The starting design was an antibody Fv directed at a STAS domain-containing protein from Gallaecimonas. Both its structures and its binding outcomes, like those of every variant, were predicted by computer rather than measured.

Target sequence: MERISLPQRLTVAQTPELWGSWKGFQKQELVVDVKDVHQVDVAGLQLLLKLKLANQLTWEAHSDALYQAASLAGVEAMLALPGQQEGQS

Starting design: VH: EVQLVESGGGLVQPGGSLRLSCAASGLTDNNDHSRWVRQAPGKGLEWVSLINNSGQTDYADSVKGRFIISRHNSKNILYLQMNSLRAEDTAVYFCARLFVKTSEEVWGQGTAVTVSA VL: DIQLTQSPSFLSASVGDRVTITCRASQGINKFLAWYQQKPGRAPKLLIYAASNLQSGVPSRFSGSGSGTVFTLTISSLQPEDFATYYCQQRLRLPLTFGQGTKLEIK

Here is the predicted structure of the unmutated complex.
């Protein structure tokens, strides 16, 4: 499996560079480590959704900032982030 | 040590159904990519299906629409529901799990499915 | 889909020999290739992942090399327990396809 470590910031400022790195991943098994994420906006969440829709994506570790941003934006179930004990799917 | 044990194989007529189970023991976590792989008598290995911990699934074209992979995380059981079975589905079915944290890959010993009139 | 072709399909060798099995992919797969050993009536056993990384508990006489479209599995000094069928598998892109296998027999 290919491993991707997310940066501390997942905002519109980072999105073009991240997508440049990620656009080649299609129908691949990916592990995405979220432990360092501290700041997320809607552009960052949309980029993660694009990555997940194109691939078999499993999360590693936990980020409160990412989890809370996804929940607030209403995409927590689509992302299936770690720490969801009640089963969103 | 993680161990996988398949069950649910048997003899079934064409058009019938079976549900395979893969029970895991010795797990330290459930963060993995779980797979079914089959092997027809005297033939090579064929990947059948995958489910990951996010609940995403995928299937070989030969089984799409007929087979359903699922998992029960609290019981550590992987399932393969096989519907509309055909003679070409006759094989030994293996489960395999690739764990994210350890990068270990574990296989069961397989369960035999025979589809015959 | 990515097809894998192994050569040879059948190989006869003696204990102590150095053997090489080749896997060729129909398109580039980077280093996302695994090698398996399977004995009759048993589950496959992972030997090599990511083209060249030895799985834990696998003897060091096994090695893998290659990238892109051509990959090799090498056994540096064949042992009696190495007589089995060997499969390559690509892991770049679903569906996760296998090679047709190489049966290694004792001469």
């Amino acid at each position: 499996m290919e491993r991707i470590s997310l940066p501390q910031r997942l905002t519109v400022a980072q999105t073009p560079e991240l997508w440049g790195s990620w656009k080649g991943f299609q129908k691949q098994e990916l592990v995405v480590d979220v432990k360092d994420v501290h700041q997320v906006d809607v552009a960052g969440l949309q980029l993660l959704l694009k990555l997940k829709l194109a691939n078999q994506l499993t999360w590693e570790a936990h980020s409160d900032a990412l989890y809370q941003a996804a929940s607030l934006a209403g995409v927590e179930a689509m992302l299936a982030l770690p720490g969801q004990q009640e089963g969103q799917s | 040590e993680v161990q996988l044990v398949e069950s649910g194989g048997g003899l079934v007529q064409p058009g019938g159904s079976l549900r395979l189970s893969c029970a895991a023991s010795g797990l330290t976590d459930n963060n993995d990519h779980s797979r079914w792989v089959r092997q027809a008598p005297g033939k090579g290995l064929e990947w059948v299906s995958l489910i990951n911990n996010s609940g995403q699934t995928d299937y070989a074209d030969s089984v799409k629409g007929r087979f359903i992979i699922s998992r029960h995380n609290s019981k550590n059981i992987l399932y393969l529901q096989m519907n509309s079975l055909r003679a070409e589905d006759t094989a030994v079915y293996f489960c395999a799990r690739l764990f994210v944290k350890t990068s270990e890959e574990v296989w069961g010993q397989g369960t035999a499915v025979t589809v015959s009139a | 889909d990515i097809q894998l072709t192994q050569s040879p399909s059948f190989l006869s060798a003696s204990v102590g020999d150095r053997v090489t099995i080749t896997c060729r992919a129909s398109q580039g797969i980077n280093k996302f290739l695994a090698w398996y050993q399977q004995k009759p009536g048993r589950a496959p056993k992972l030997l090599i992942y990511a083209a060249s990384n030895l799985q834990s508990g696998v003897p060091s006489r096994f090695s893998g090399s290659g990238s892109g479209t051509v990959f090799t599995l090498t056994i540096s000094s064949l042992q009696p327990e190495d007589f089995a069928t060997y499969y390559c598998q690509q892991r770049l892109r679903l569906p996760l396809t296998f090679g047709q296998g190489t049966k290694l027999e004792i001469k």

Numbering is sequential along each chain. H: and L: mark the heavy and light chains, and residues without a prefix are the target's.

The heavy chain lay across the target's strands. H:Arg35 formed a salt bridge with Glu29, H:His33 hydrogen-bonded to Glu29 and Thr58, and CDR-H2 met the stretch from Lys52 to Leu57. CDR-H3 reached the N-terminus, while CDR-L3 followed the loop at Gln26 and Lys27. This Fv was the initial working design, the best so far, on which mutations were made and compared.

The first design, H:K101R, changed a CDR-H3 lysine that only grazed Glu60. The prediction was essentially unchanged. Arginine kept both the charge and the marginal contact, and the mutation was not retained.

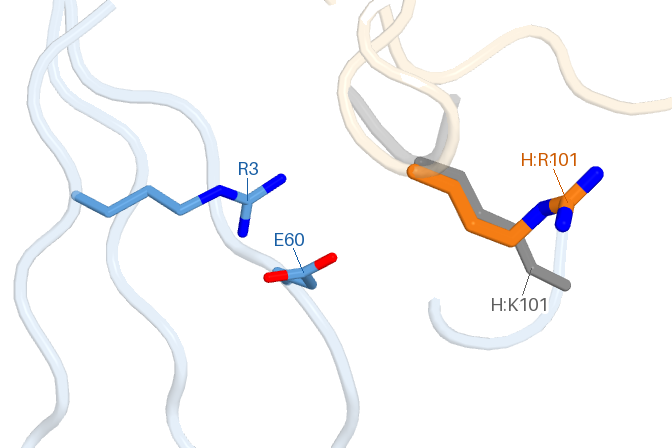
H:K101R near Arg3 and Glu60, with the old side chain gray, the new one orange and target residues blue. Throughout, dashed lines are the polar contacts of just the one model drawn; some don't hold up in repeat predictions, and the text doesn't count them.

H:R35L and L:L94M came next. H:Arg35 paired with Glu29, while L:Leu94 lay against Lys27 and Gln56 and made a backbone hydrogen bond with Lys27. The design came out far behind in the prediction, with no reliable placement on the target. Leucine cannot balance a carboxylate, so the missing salt bridge was a plausible cause.

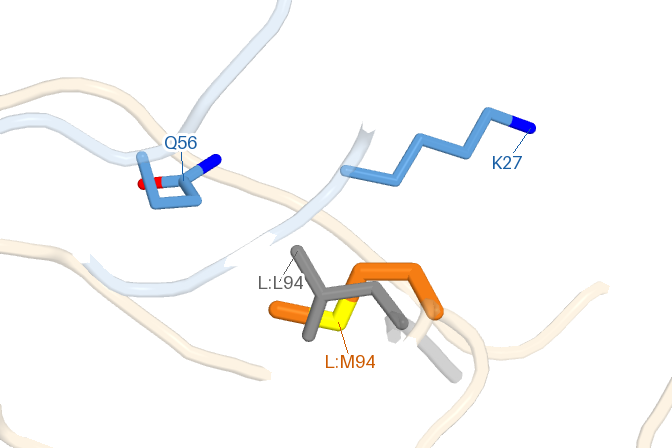
L:L94M near Lys27 and Gln56, overlaid on the earlier pose.

In CDR-H2, H:L50W replaced a leucine resting on Glu29 and Gln56, and H:N52F an asparagine hydrogen-bonded to Gln56. A large predicted loss followed, and the binding mode became uncertain. Two aromatic rings may have crowded this polar patch.

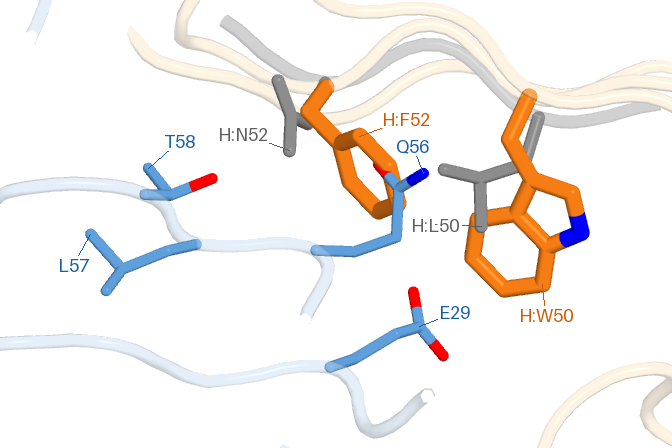
H:L50W and H:N52F near Glu29, Gln56, Leu57 and Thr58, overlaid on the earlier pose.

H:N31G and H:H33R altered CDR-H1. The asparagine bonded to the Trp59 backbone, and the histidine touched Met1 and Gln56 besides bonding to Glu29 and Thr58. Together they were predicted to be severely damaging, leaving no dependable pose. Glycine has no side chain to bond with, and arginine may not reproduce the compact ring's fit.

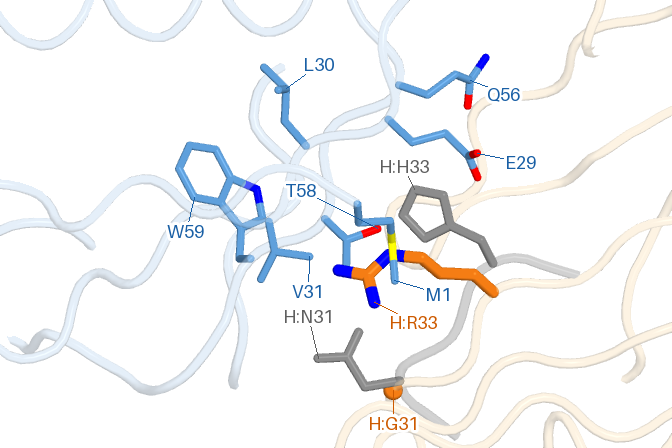
H:N31G and H:H33R near Met1, Glu29, Thr58 and Trp59, overlaid on the earlier pose.

L:L94M was then tried alone, at the leucine beside Lys27 and Gln56. It was predicted to be tolerated, without improving on the working design. Methionine, also hydrophobic, preserved the packing and the backbone bond. This pointed to H:R35L as the source of the earlier pair's loss.

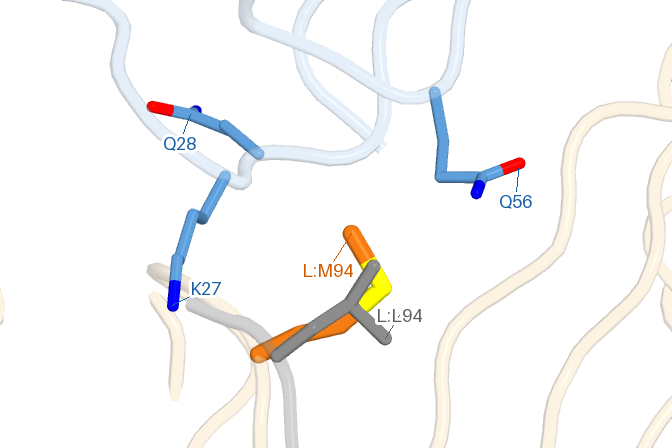
L:L94M near Lys27, Gln28 and Gln56.

Another design combined L:L92Y with L:R93N. The leucine brushed Lys27 and Gln28, and the arginine lay along Lys27 and bonded to the Gln26 backbone. It came out behind in the prediction, and its contacts could not be trusted. Asparagine may have been too short to replace arginine, though the tyrosine could also have contributed.

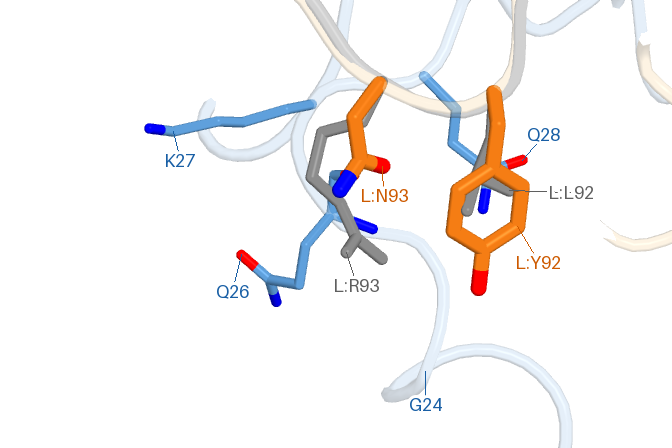
L:L92Y and L:R93N near Gly24, Gln26, Lys27 and Gln28.

H:Q56F was paired with H:D58N. H:Gln56 bonded to the backbones of Lys52, Asn55 and Leu57 and to the Lys52 side chain, whereas H:Asp58 scarcely reached the target's Gln56. The predicted loss was large, with no settled pose. Phenylalanine can make none of the amide's hydrogen bonds, making it the likelier cause.

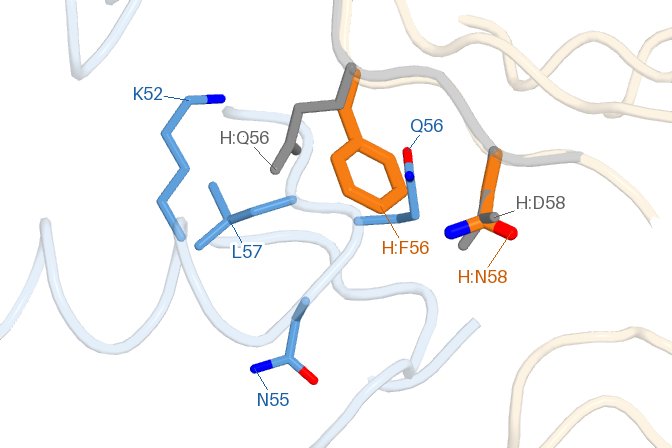
H:Q56F and H:D58N near Lys52, Asn55, Gln56 and Leu57, overlaid on the earlier pose.

L:R91P changed a CDR-L3 residue with no consistent target contact. It was predicted to be highly damaging, and the Fv could not be placed reliably. Contacts did not explain this, but proline restricts the backbone and may have distorted the loop.

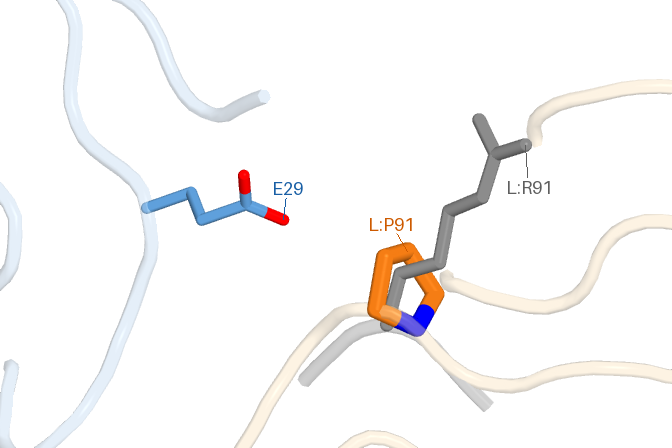
L:R91P near Glu29, overlaid on the earlier pose.

L:F32W and L:L92N replaced the phenylalanine lying on Glu2 and the leucine skimming Lys27 and Gln28. The design came out level in the prediction and was set aside. Tryptophan added contact with Met1 and a hydrogen bond to Glu2, while asparagine remained peripheral. Extra contacts thus brought no net benefit.

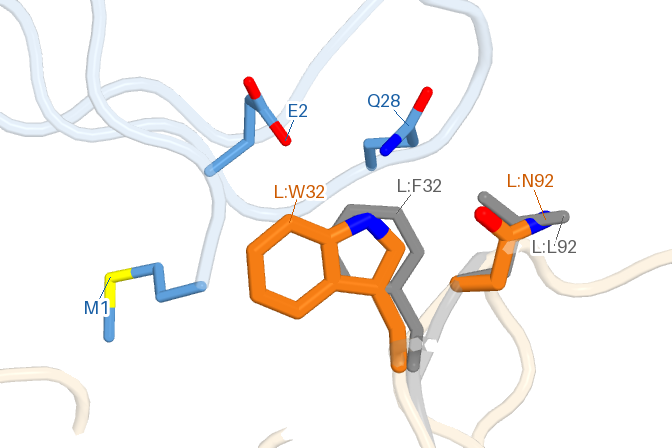
L:F32W and L:L92N near Met1, Glu2 and Gln28.

H:R35S with L:F32M changed the partners of Glu29 and Glu2, respectively. The prediction put this design far behind, without a credible pose. Serine, like leucine, cannot form the salt bridge, which again suggested a need for that charge, although the methionine was not tested separately.

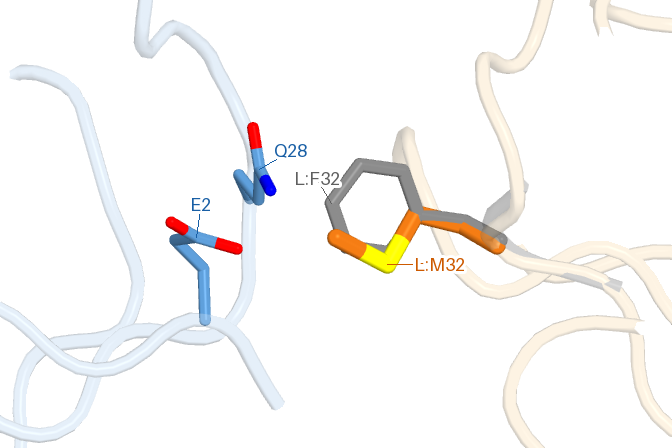
L:F32M near Glu2 and Gln28, overlaid on the earlier pose.

The next design carried H:V100L and L:L94R. The valine sat against Val31 and Thr58 with its backbone bonded to Arg3, and the leucine flanked Lys27 and Gln56. The result was a predicted loss and an uncertain pose. Leucine may have fitted the valine's space poorly, or arginine may have been repelled by Lys27.

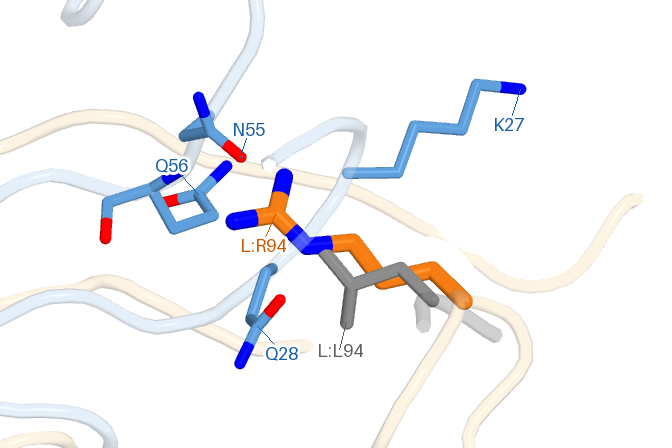
L:L94R near Lys27, Gln28, Asn55 and Gln56, overlaid on the earlier pose.

H:N30S altered a CDR-H1 asparagine that made no lasting contact. The predicted effect was neutral. Serine likewise stayed clear of the target, and the working design stood.

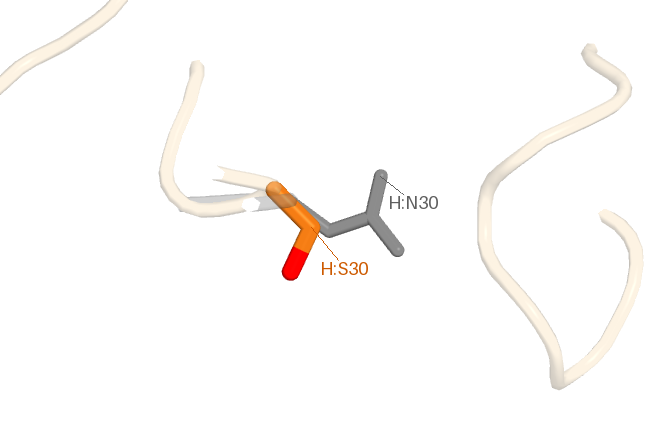
H:N30S, with no target residue close enough to draw.

H:K101R returned alongside L:F32N, changing the lysine near Glu60 and the ring on Glu2. This design came out ahead in the prediction and became the working design. The arginine only grazed Arg3 and Glu60, and the asparagine had no stable contact, so the interface offered little explanation. Since H:K101R alone had been neutral, the gain probably depended on L:F32N, alone or in combination.

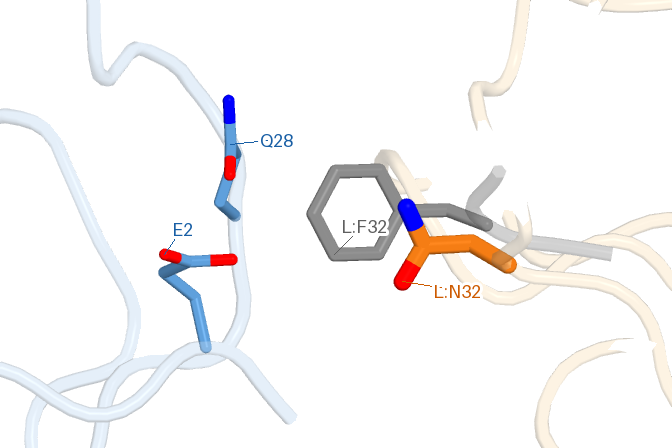
L:F32N near Glu2 and Gln28.

On that background, L:L92R replaced the leucine at the fringe of Lys27 and Gln28. It gave a large predicted gain and was carried forward. Arginine hydrogen-bonded to Gln28 and the Gly24 backbone, while H:His33 and H:Asn52 gained packing against Thr58 and H:Val100 traded Thr58 for Glu60. The long side chain and its donor groups probably anchored a loop that leucine could only brush.

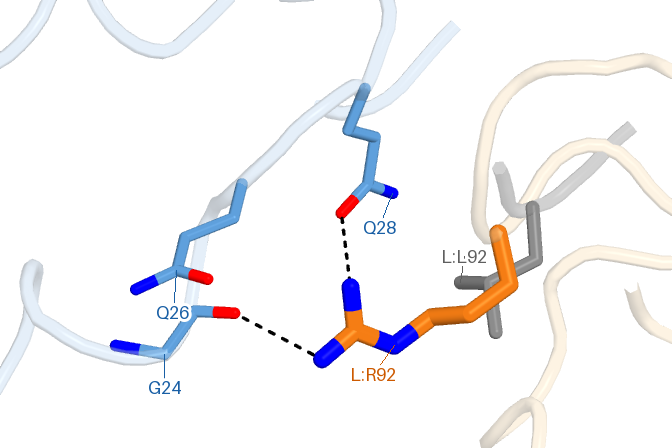
L:L92R near Gly24, Gln26 and Gln28.

L:R92N then shortened the side chain bonded to Gly24 and Gln28. The prediction showed a loss, so arginine stayed. Asparagine bonded to Gln28 only through its own backbone and missed Gly24. The new Thr58 packing also disappeared, as did a bond from L:Asn32 to Gln28. Polarity without reach was apparently insufficient.

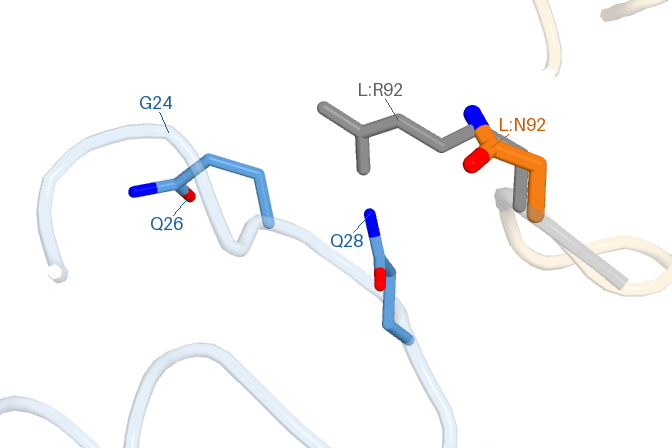
L:R92N near Gly24, Gln26 and Gln28.

H:S103R and L:N30R replaced a serine just within reach of Arg3 and an asparagine with no regular contact. The pair was predicted to be advantageous, and both joined the working design. H:Arg103 packed against Arg3 despite their like charges, and L:Arg30 lightly touched Glu2 and Phe25. Arginines can stack, and Glu2 could attract a nearby positive charge, but neither contribution was isolated.

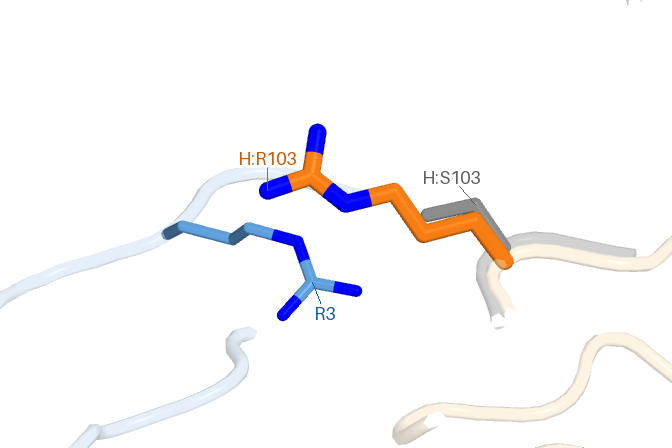
H:S103R near Arg3.

H:N30S and L:L94M were now combined, one away from the target and the other replacing the leucine on Lys27 and Gln56. Each had been neutral earlier, yet this design came out behind in the prediction and was dropped. Methionine kept the leucine's contacts, while packing on Thr58 passed from H:Asn52 to H:Val100. These small shifts gave no clear explanation.

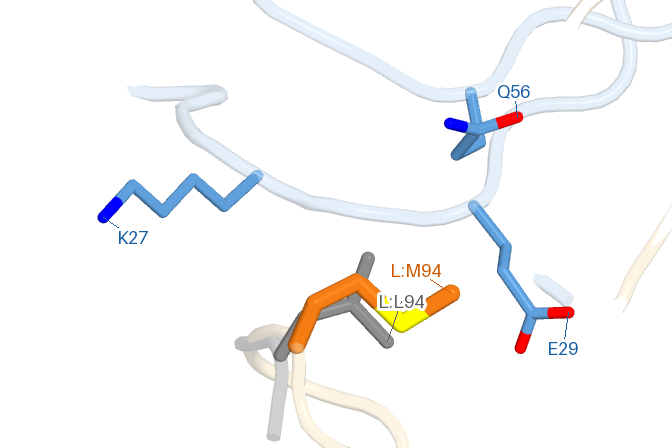
L:L94M near Lys27, Glu29 and Gln56.

H:T57N changed a CDR-H2 threonine whose backbone bonded to Gln56. It brought a predicted gain and was kept. That bond persisted, while H:Asn52 switched from Gln56 to the Leu57 backbone, which H:Ser54 released. Farther away, L:Asn32 gained a bond to Glu2 and the L:Arg91 backbone one to Gln28. The benefit was probably indirect, through a slight reseating of the Fv.

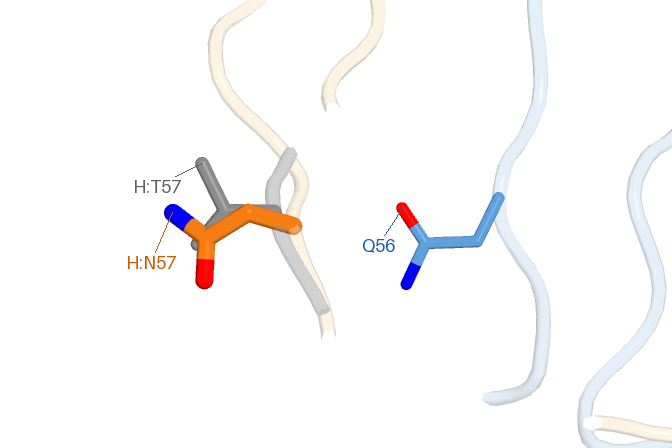
H:T57N near Gln56.

This was the best design overall, carrying H:T57N, H:K101R, H:S103R, L:N30R, L:F32N and L:L92R. It came out far ahead of the start in the prediction, with a confidently modelled interface.

Final design: VH: EVQLVESGGGLVQPGGSLRLSCAASGLTDNNDHSRWVRQAPGKGLEWVSLINNSGQNDYADSVKGRFIISRHNSKNILYLQMNSLRAEDTAVYFCARLFVRTREEVWGQGTAVTVSA VL: DIQLTQSPSFLSASVGDRVTITCRASQGIRKNLAWYQQKPGRAPKLLIYAASNLQSGVPSRFSGSGSGTVFTLTISSLQPEDFATYYCQQRRRLPLTFGQGTKLEIK

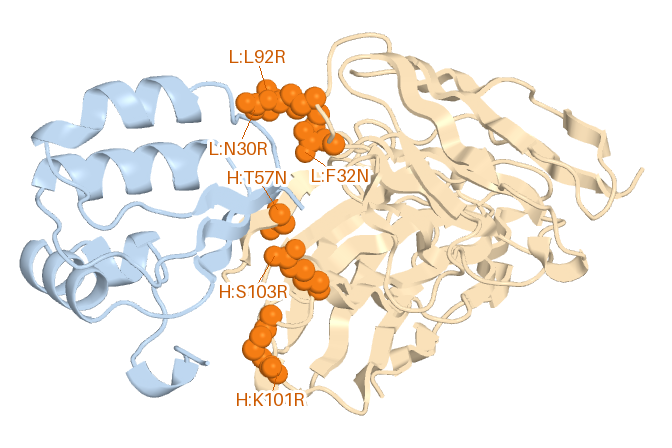
The whole final complex, with the target pale blue, the binder pale orange and side chains that differ from the start as orange spheres.

For this target, the predictions favored a largely polar interface. At its center, they favored the charge of H:Arg35 opposite Glu29, the compact H:His33 between Glu29 and Thr58, and the amide of H:Gln56 against the backbone at Lys52, Asn55 and Leu57. The loop from Gly24 to Gln28 suited long hydrogen-bond donors, most clearly L:Arg92, with L:Arg93 beside it. Modest hydrophobic side chains at H:50, H:100 and L:94 supplied packing. At the edges, the predictions favored asparagine at H:57 and, in paired changes, asparagine at L:32 and arginines at H:103 and L:30. They disfavored proline at L:91 and a shorter residue at L:92, along with designs that removed the Glu29 salt bridge or put aromatic rings at H:50, H:52 or H:56.